# Mutating a minibinder against CsgD

A phenylalanine on a target helix is the only aromatic residue in this site on CsgD, a transcriptional regulator from Enterobacterales. The binder is a helical miniprotein of 63 residues. All structures and outcomes here are predictions, with no measured affinities behind them.

Target sequence: MRTNKNPSEPRFLFLITKPSLQSTLLLQALKKRFYNEVTLKHCDVIDSSTIEDGDLLLFDMMSLEEQTSRQWCQDLQHCQKKFKTLLFNIPPHYHHRDIVEWPMISGIFHTETGEENLIEGIRTVSRGEKFFPKSINDYLTQQLNLSHPQWNETVDLTHREKQILSKLRQGASNIEIAHLLFISENTVKTHIYNLFKKLSVKNRTQAVFWANKYLR

Starting binder: SEEYRRLEEEIREFAESLDPEDRRQYLILARFARQDSGSPAEWARLIAKIREKFLERARRRRQ

The two are predicted to dock like this:
């Protein structure tokens, strides 16, 4: 297909997953609904060089391992094209904060999303809108607060929690924290989730403001 | 994206007015604020709030 100059249509939809019977059936369903602009990419082949303006990247989060997900995020951070990222097969208790680290995040679909709702969501994103569950929209709205008067210094942080918060204050990503502390990125994500809940903070900006005031 | 580039320049210019430790901290917060925002307008508002905190810190350091 030649370059599409119509900004209301996707140029390509890349289904990024592991080849399987299930992913083949999904690919066929998407091809029937999105004209001939749907291509499967193996999630372990991290290559953003073929991405063009207007492309949609649909990631199967059940197929991506932690290290592969990190590498994709790093590769996409250097891509200067105006692509959009959609994540599907997200379990119901996924940490909202990890989703906001994906470049150009525009659509989010839980594991229970049906095919028709996935199709509708992809079309919504291709038109330039966001397609987020209510919990994600609520989380993003709450991020505008820098600090909260109900914060206090009596929170009892473990040694590991203090280490992670200190690295966050220094600007470390989850991947960088994992490397510095010799633990998995999933372990860092879990620690950060529990830490933010313990501190009553909603995002990294608030966490850094909390740390600047109370962490010694 | 021109809105984002303009904000990045404003962030850089203010950061250069800060001492090295404050500059590092401000740039970290500006980056996190970008990740925490959904639009250039939201980012600009967060940056303005962060900038106010650093101006207040600079005043207290002279005391």
């Amino acid at each position: 297909m030649r370059t599409n100059k119509n900004p209301s249509e996707p140029r390509f939809l890349f289904l990024i997953t592991k080849p399987s019977l299930q992913s083949t059936l999904l690919l066929q369903a998407l091809k029937k609904r999105f004209y001939n602009e749907v291509t499967l990419k193996h999630c372990d082949v991290i290559d953003s060089s073929t991405i063009e303006d207007g492309d949609l990247l649909l990631f199967d989060m059940m197929s991506l391992e932690e290290q592969t997900s990190r590498q994709w995020c790093q590769d996409l951070q250097h891509c200067q094209k105006k692509f959009k990222t959609l994540l599907f097969n997200i379990p119901p208790h996924y940490h909202h904060r990890d989703i906001v680290e994906w470049p150009m995040i525009s659509g989010i679909f839980h594991t229970e999303t049906g095919e028709e709702n996935l199709i509708e969501g992809i079309r919504t994103v291709s038109r330039g809108e966001k397609f987020f569950p209510k919990s994600i929209n609520d989380y993003l709205t709450q991020q505008l607060n820098l600090s909260h008067p109900q914060w206090n210094e009596t929170v009892d942080l473990t040694h590991r929690e203090k280490q992670i918060l200190s690295k966050l204050r220094q600007g470390a990503s989850n991947i960088e924290i994992a490397h510095l502390l010799f633990i998995s990125e999933n372990t860092v994500k879990t620690h950060i989730y529990n830490l933010f809940k313990k501190l009553s903070v909603k995002n990294r900006t608030q966490a850094v403001f909390w740390a600047n005031k109370y962490l010694r | 994206s021109e809105e984002y580039r303009r904000l990045e320049e404003e962030i850089r210019e203010f950061a250069e007015s800060l001492d090295p430790e404050d500059r590092r901290q401000y740039l970290i917060l500006a980056r996190f604020a970008r990740q925490d925002s959904g639009s250039p307008a939201e980012w600009a508002r967060l940056i303005a709030k962060i900038r106010e905190k650093f101006l207040e810190r600079a005043r207290r350091r002279r005391q």

At the start, binder helix 2 lies across the target's Gly171, Thr205 and Val208, while helix 3 meets Leu144 and Leu146. Both helices reach the target's phenylalanine, Phe209. Each candidate is made from the best design so far, the parent, and compared with it.

## 1. E42M and L46K

Together, E42M and L46K are computed to be unfavorable. In the parent, Glu42 and Leu46 of helix 3 both rest against the target's Leu144, whereas the candidate cannot be placed reliably. A charged lysine may suit that hydrophobic neighbor poorly, though the methionine could also contribute. The starting design remains the parent.

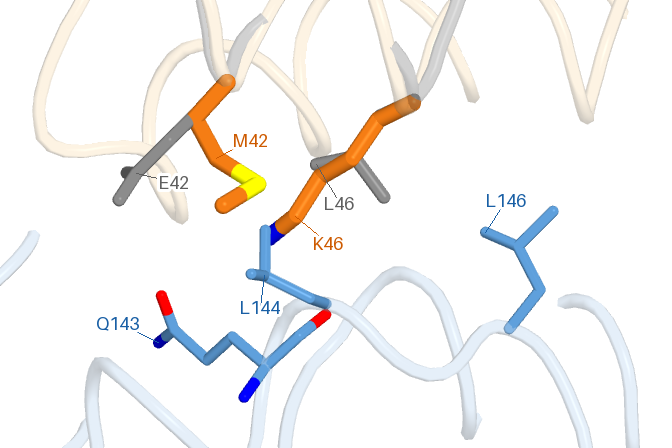
E42M and L46K are overlaid on the parent's pose near Gln143, Leu144 and Leu146, with old side chains gray, new ones orange and target residues blue. These views use one predicted model apiece and draw its polar contacts as dashes; the text goes by what most predictions agree on, which may be fewer bonds.

## 2. L46D

L46D alone is predicted to be harmful. The binder's Leu46 makes a nonpolar contact with the target's Leu144, and with aspartate no dependable complex emerges. A short, charged side chain probably covers the leucine poorly and is costly to remove from water. The mutation is dropped.

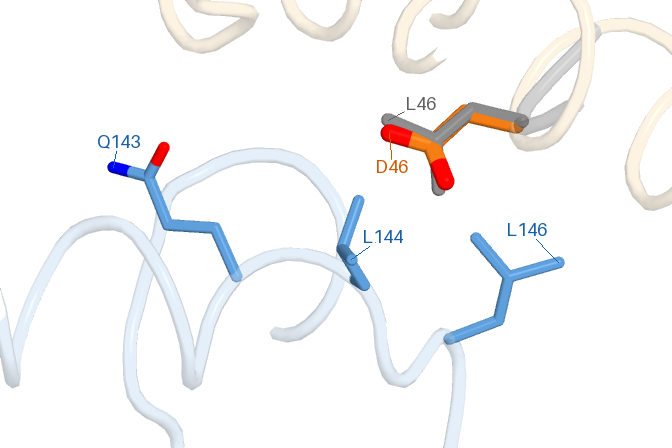
L46D is shown on the parent's pose beside target residues Gln143, Leu144 and Leu146.

## 3. F32L and S37A

The candidate carrying F32L and S37A is computed to be unfavorable. The parent's Phe32, on helix 2, nestles among the target's Leu168, Gly171, Arg204 and Val208, while its loop residue Ser37 has no lasting contact. The candidate's position is uncertain. Losing the ring seems the likelier cause, but this pair cannot establish that. The parent is unchanged.

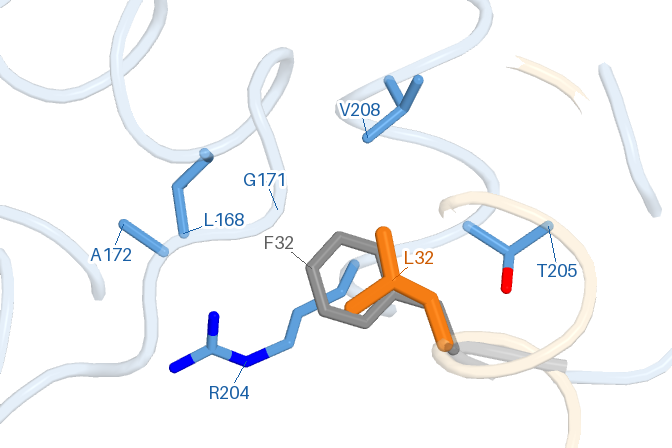
F32L is laid onto the parent's pose among target residues Leu168, Gly171, Arg204 and Val208.

## 4. D36H and S37E

Combining D36H with S37E is predicted to be harmful. Asp36 of binder helix 2 touches the target's Asn203 and hydrogen-bonds to the backbone and side chain of Thr205. No trustworthy arrangement is found after the change. Histidine may fit this polar spot less well than a compact carboxylate, or the new glutamate may disturb the adjoining loop. Neither is kept.

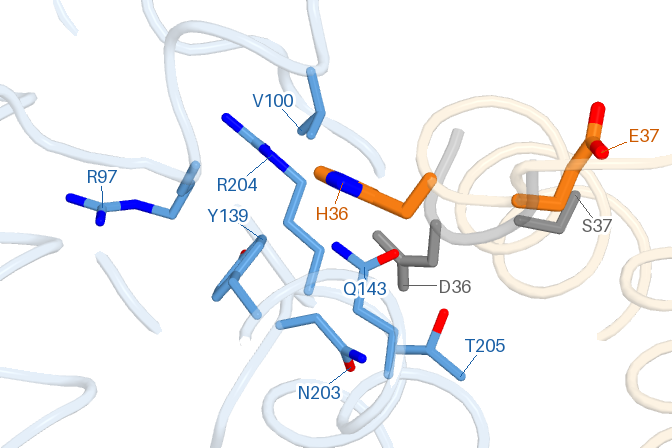
D36H and S37E appear on the parent's pose with target residues including Asn203, Arg204 and Thr205.

## 5. R31Y and K53L

R31Y with K53L is computed to be unfavorable. In the parent, Arg31 of helix 2 hydrogen-bonds to the backbone of the target's Gly171, and Lys53 of helix 3 lies against Phe209. The candidate has no well-defined placement. Leucine is chemically a reasonable neighbor for a phenylalanine, so the missing arginine donor is a plausible cause, although the effects are not separated. The parent stays.

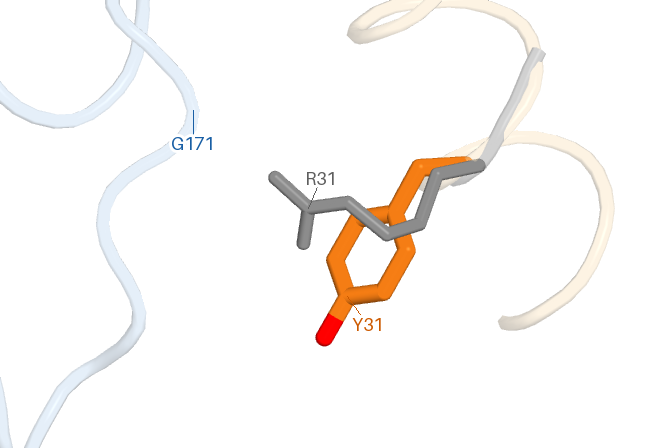
R31Y is superimposed on the parent's pose next to the target's Gly171.

## 6. F32N and K49R

Introducing F32N and K49R is predicted to be harmful. The binder gives up the ring lying between the target's Gly171 and Val208, along with the helix 3 lysine that leans on Leu146, and its new contacts cannot be assigned. Small, polar asparagine is probably a poor substitute in that hollow, while arginine's share is unknown. Both are discarded.

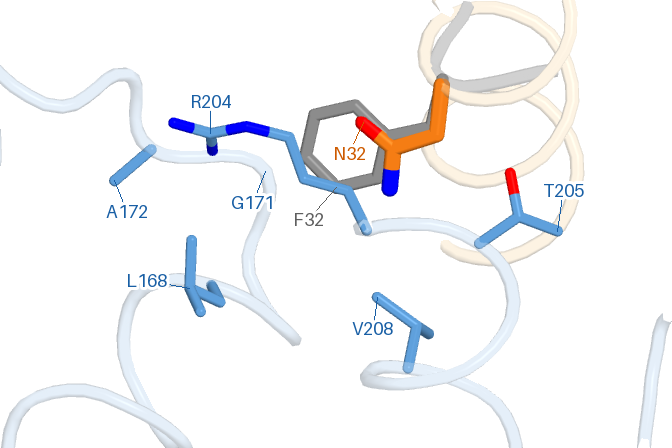
F32N is drawn on the parent's pose with target residues Leu168, Gly171, Arg204 and Val208.

## 7. F32L

On its own, F32L is computed to be unfavorable. The contacts of the binder's Phe32 with the target's Leu168, Gly171, Arg204 and Val208 give way to an uncertain complex, even with Ser37 intact. Hydrophobicity alone therefore seems insufficient. Glycine leaves its backbone exposed, and a broad, flat ring may cover that surface better than a branched chain. The starting design is still the parent.

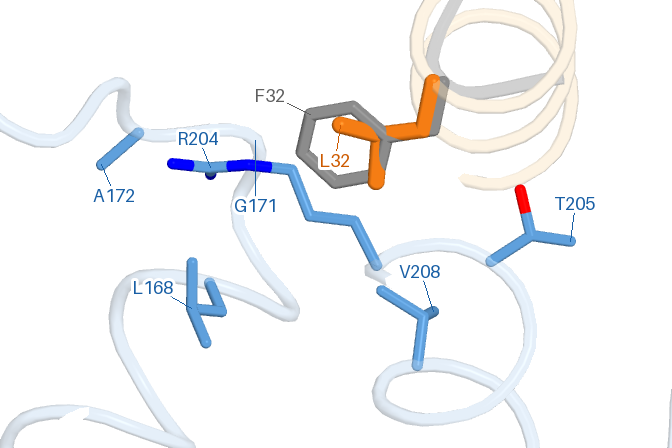
The single mutation F32L is overlaid on the parent's pose near target residues Gly171, Ala172, Thr205 and Val208.

## 8. S17T and K53F

The pair S17T and K53F is predicted to be helpful. Where the binder's Lys53 meets only the target's Phe209, Phe53 also reaches Asn212 and Lys213. Position 17, on helix 1, has no consistent contact before or after.

Elsewhere, the binder's Gln25 settles against the target's Asn212 and gains hydrogen bonds to it and to the Arg169 backbone, while the binder's Arg45 loses touch with Leu144. Broader packing by the new ring is the likely benefit, though a contribution from Thr17 cannot be excluded. This candidate becomes the parent.

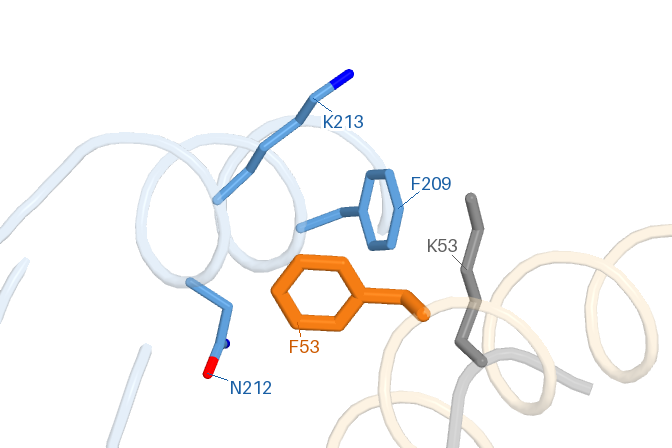
K53F is shown with target residues Phe209, Asn212 and Lys213.

## 9. F54R and R57M

F54R plus R57M is computed to be strongly unfavorable. On the parent's helix 3, Phe54 only grazes the target's Asn212, and Arg57 hydrogen-bonds to that residue's backbone. The candidate finds no convincing position. Methionine's side chain cannot supply the bond, and replacing Phe54 might also disturb the binder's own packing. Neither mutation carries forward.

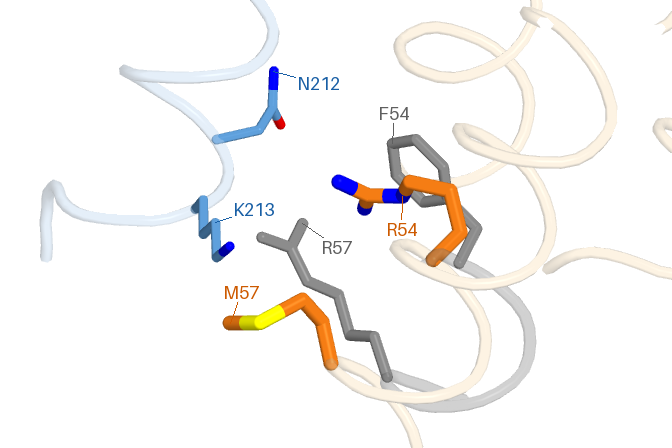
F54R and R57M are laid onto the parent's pose near the target's Asn212 and Lys213.

## 10. L29M and F53S

Making L29M and F53S together is predicted to be very harmful. The parent's Leu29, on helix 2, sits against the target's Thr205, Val208 and Phe209, and Phe53 covers Phe209, Asn212 and Lys213. With both changed, the binding mode is unresolved. Serine is probably too small to replace the ring, and flexible methionine may fit less snugly than leucine. The parent is retained.

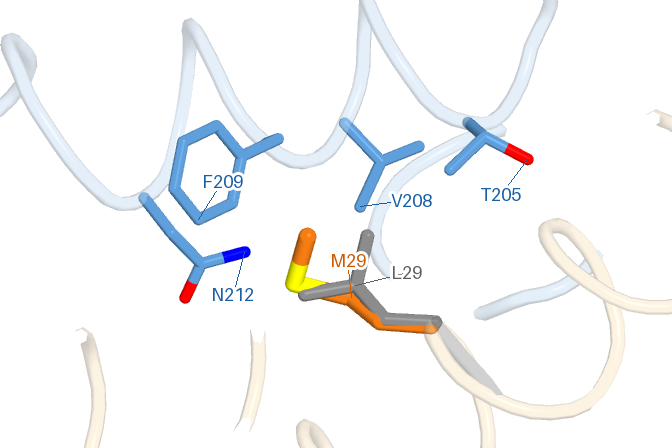
L29M appears on the parent's pose beside target residues Thr205, Val208, Phe209 and Asn212.

## 11. F32Y

F32Y is computed to be favorable. The binder's Tyr32 preserves phenylalanine's contacts with the target's Gly171, Arg204, Thr205 and Val208, including the hydrogen bond from its own backbone to Thr205. It also touches Leu168 and hydrogen-bonds to that residue's backbone. On helix 3, the binder's Leu46 gains contact with the target's Leu146.

Unlike leucine or asparagine, tyrosine retains the ring, and its hydroxyl offers a donor to the target backbone, which plausibly explains the gain. Tyr32 joins Thr17 and Phe53 in the new parent.

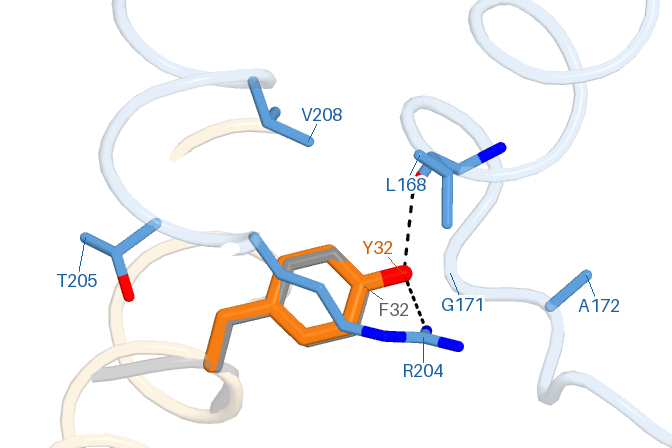
F32Y is shown with the old binder laid onto the new pose, among target residues Leu168, Gly171, Arg204, Thr205 and Val208.

## 12. L29S and D36N

L29S paired with D36N is predicted to be severely harmful. In the parent, Leu29 covers the target's Thr205, Val208 and Phe209, and Asp36 hydrogen-bonds to Thr205 beside Asn203. The candidate yields no reliable interface. Serine removes nonpolar bulk, while asparagine removes a charge and trades an acceptor for a donor, so either could be responsible. The parent stands.

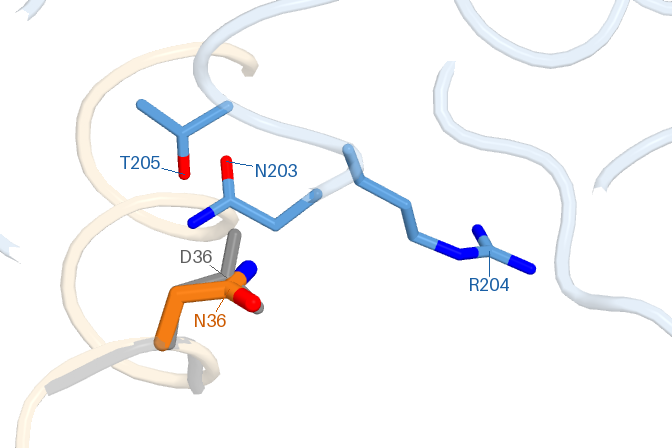
D36N is overlaid on the parent's pose with target residues Asn203, Arg204 and Thr205.

## 13. S39N and K49Q

Jointly, S39N and K49Q are computed to be strongly favorable. The binder's Lys49 simply rests on the target's Leu146, whereas Gln49 keeps that contact and hydrogen-bonds to the backbones of Leu144 and Leu146. The binder's Glu42 also makes a contact with Leu144 that the parent lacks. In the binder's loop, Ser39 brushes the target's Glu101, but Asn39 has no regular partner.

Glutamine's amide can both donate and accept hydrogen bonds, which suits exposed backbone where a target helix runs into a loop. That is the likeliest explanation, although K49Q is not tested alone. Both mutations pass into the parent.

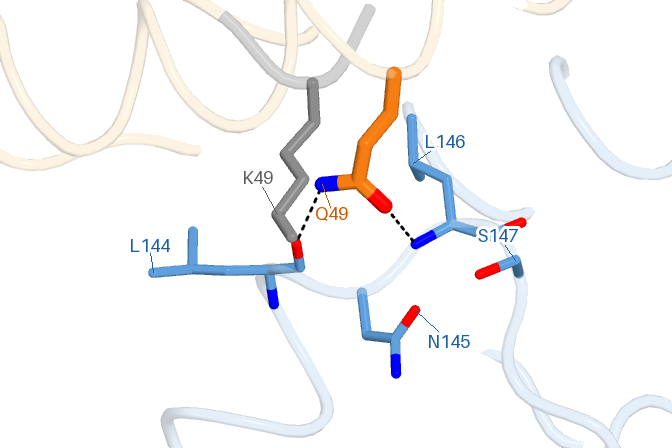
K49Q is shown alongside target residues Leu144, Asn145, Leu146 and Ser147.

## 14. D36L and F53N

The combination of D36L and F53N is predicted to be highly harmful. The parent's Asp36 hydrogen-bonds to the target backbone at Arg204 and Thr205 and to the Thr205 side chain, while Phe53 lies over Phe209, Asn212 and Lys213. The candidate cannot be positioned with any certainty. Leucine's side chain cannot make those bonds, and asparagine offers little nonpolar surface, so both may be mismatched. Neither is adopted.

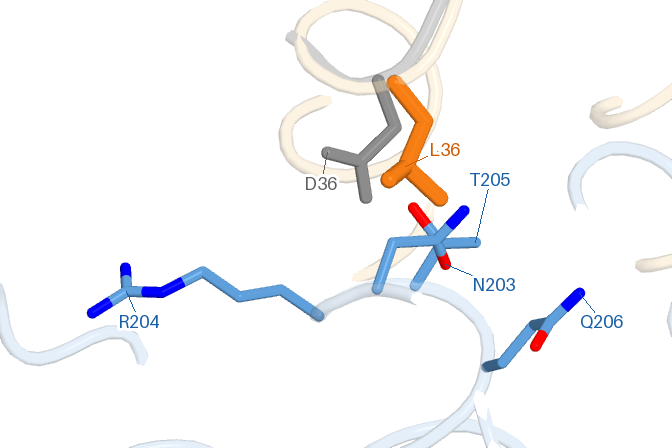
D36L is drawn on the parent's pose near target residues Asn203, Arg204, Thr205 and Gln206.

## 15. E21W and Q49I

E21W with Q49I is computed to be markedly unfavorable. On binder helix 2, Glu21 forms a salt bridge with the target's Arg216, whereas Trp21 only skims Arg169 and Arg216. Ile49 touches the target's Leu140 and Leu144 but lacks glutamine's hydrogen bonds to the backbone.

The binder shifts. Its Arg57 gains a hydrogen bond to the target's Asn212, but Glu42 leaves the target's Leu144, and Leu46 and Ile50 leave Leu146. The added hydrophobic bulk apparently fails to repay the lost polar interactions, with each mutation's share unknown. The parent is kept.

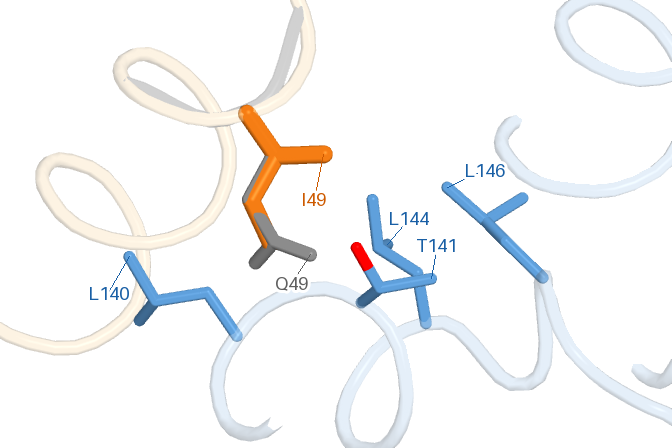
Q49I is shown with the old binder laid onto the new pose, near target residues Leu140, Thr141, Leu144 and Leu146.

## The final design and what CsgD wants from a binder

Candidate 13 is the best design overall. It carries S17T, F32Y, S39N, K49Q and K53F, which together are computed to be strongly favorable relative to the start.

Final binder: SEEYRRLEEEIREFAETLDPEDRRQYLILARYARQDSGNPAEWARLIAQIREFFLERARRRRQ

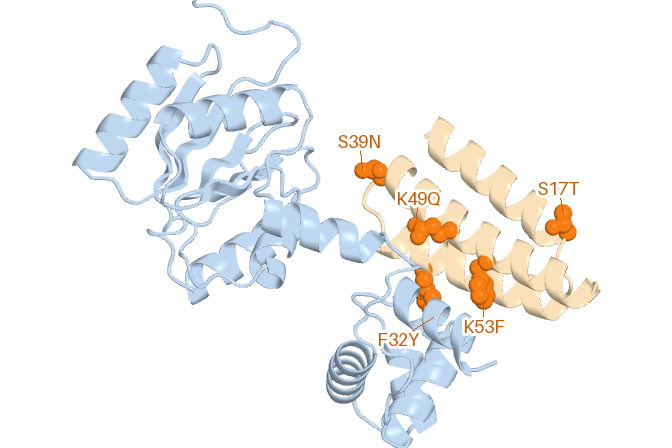
The whole final complex is shown with the target pale blue, the binder pale orange and side chains that differ from the start as orange spheres.

On binder helix 2, the predictions favor an aromatic ring at position 32, with tyrosine the best of those tried, apparently because it also bonds to the target's Leu168 backbone. They support keeping Leu29 against the target's Val208 and Phe209, Asp36 at Arg204 and Thr205, Arg31 at the Gly171 backbone, and Glu21 opposite Arg216. The binder's Gln25 adds modelled hydrogen bonds but is never varied.

On helix 3, they favor a hydrophobic Leu46 beside the target's Leu144 and Leu146, a glutamine at position 49 for the backbone there, a phenylalanine at position 53 next to Phe209, and Arg57 as a donor to the Asn212 backbone. Only positions 32 and 46 are probed by single mutations, so the other preferences are more tentative.

The predictions argue against removing the ring at position 32, placing a charge at 46, putting small polar residues at 29 or 53, or replacing the carboxylate at 36. Overall, they favor nonpolar side chains over the target's hydrophobic patches and hydrogen-bonding partners wherever its backbone is exposed.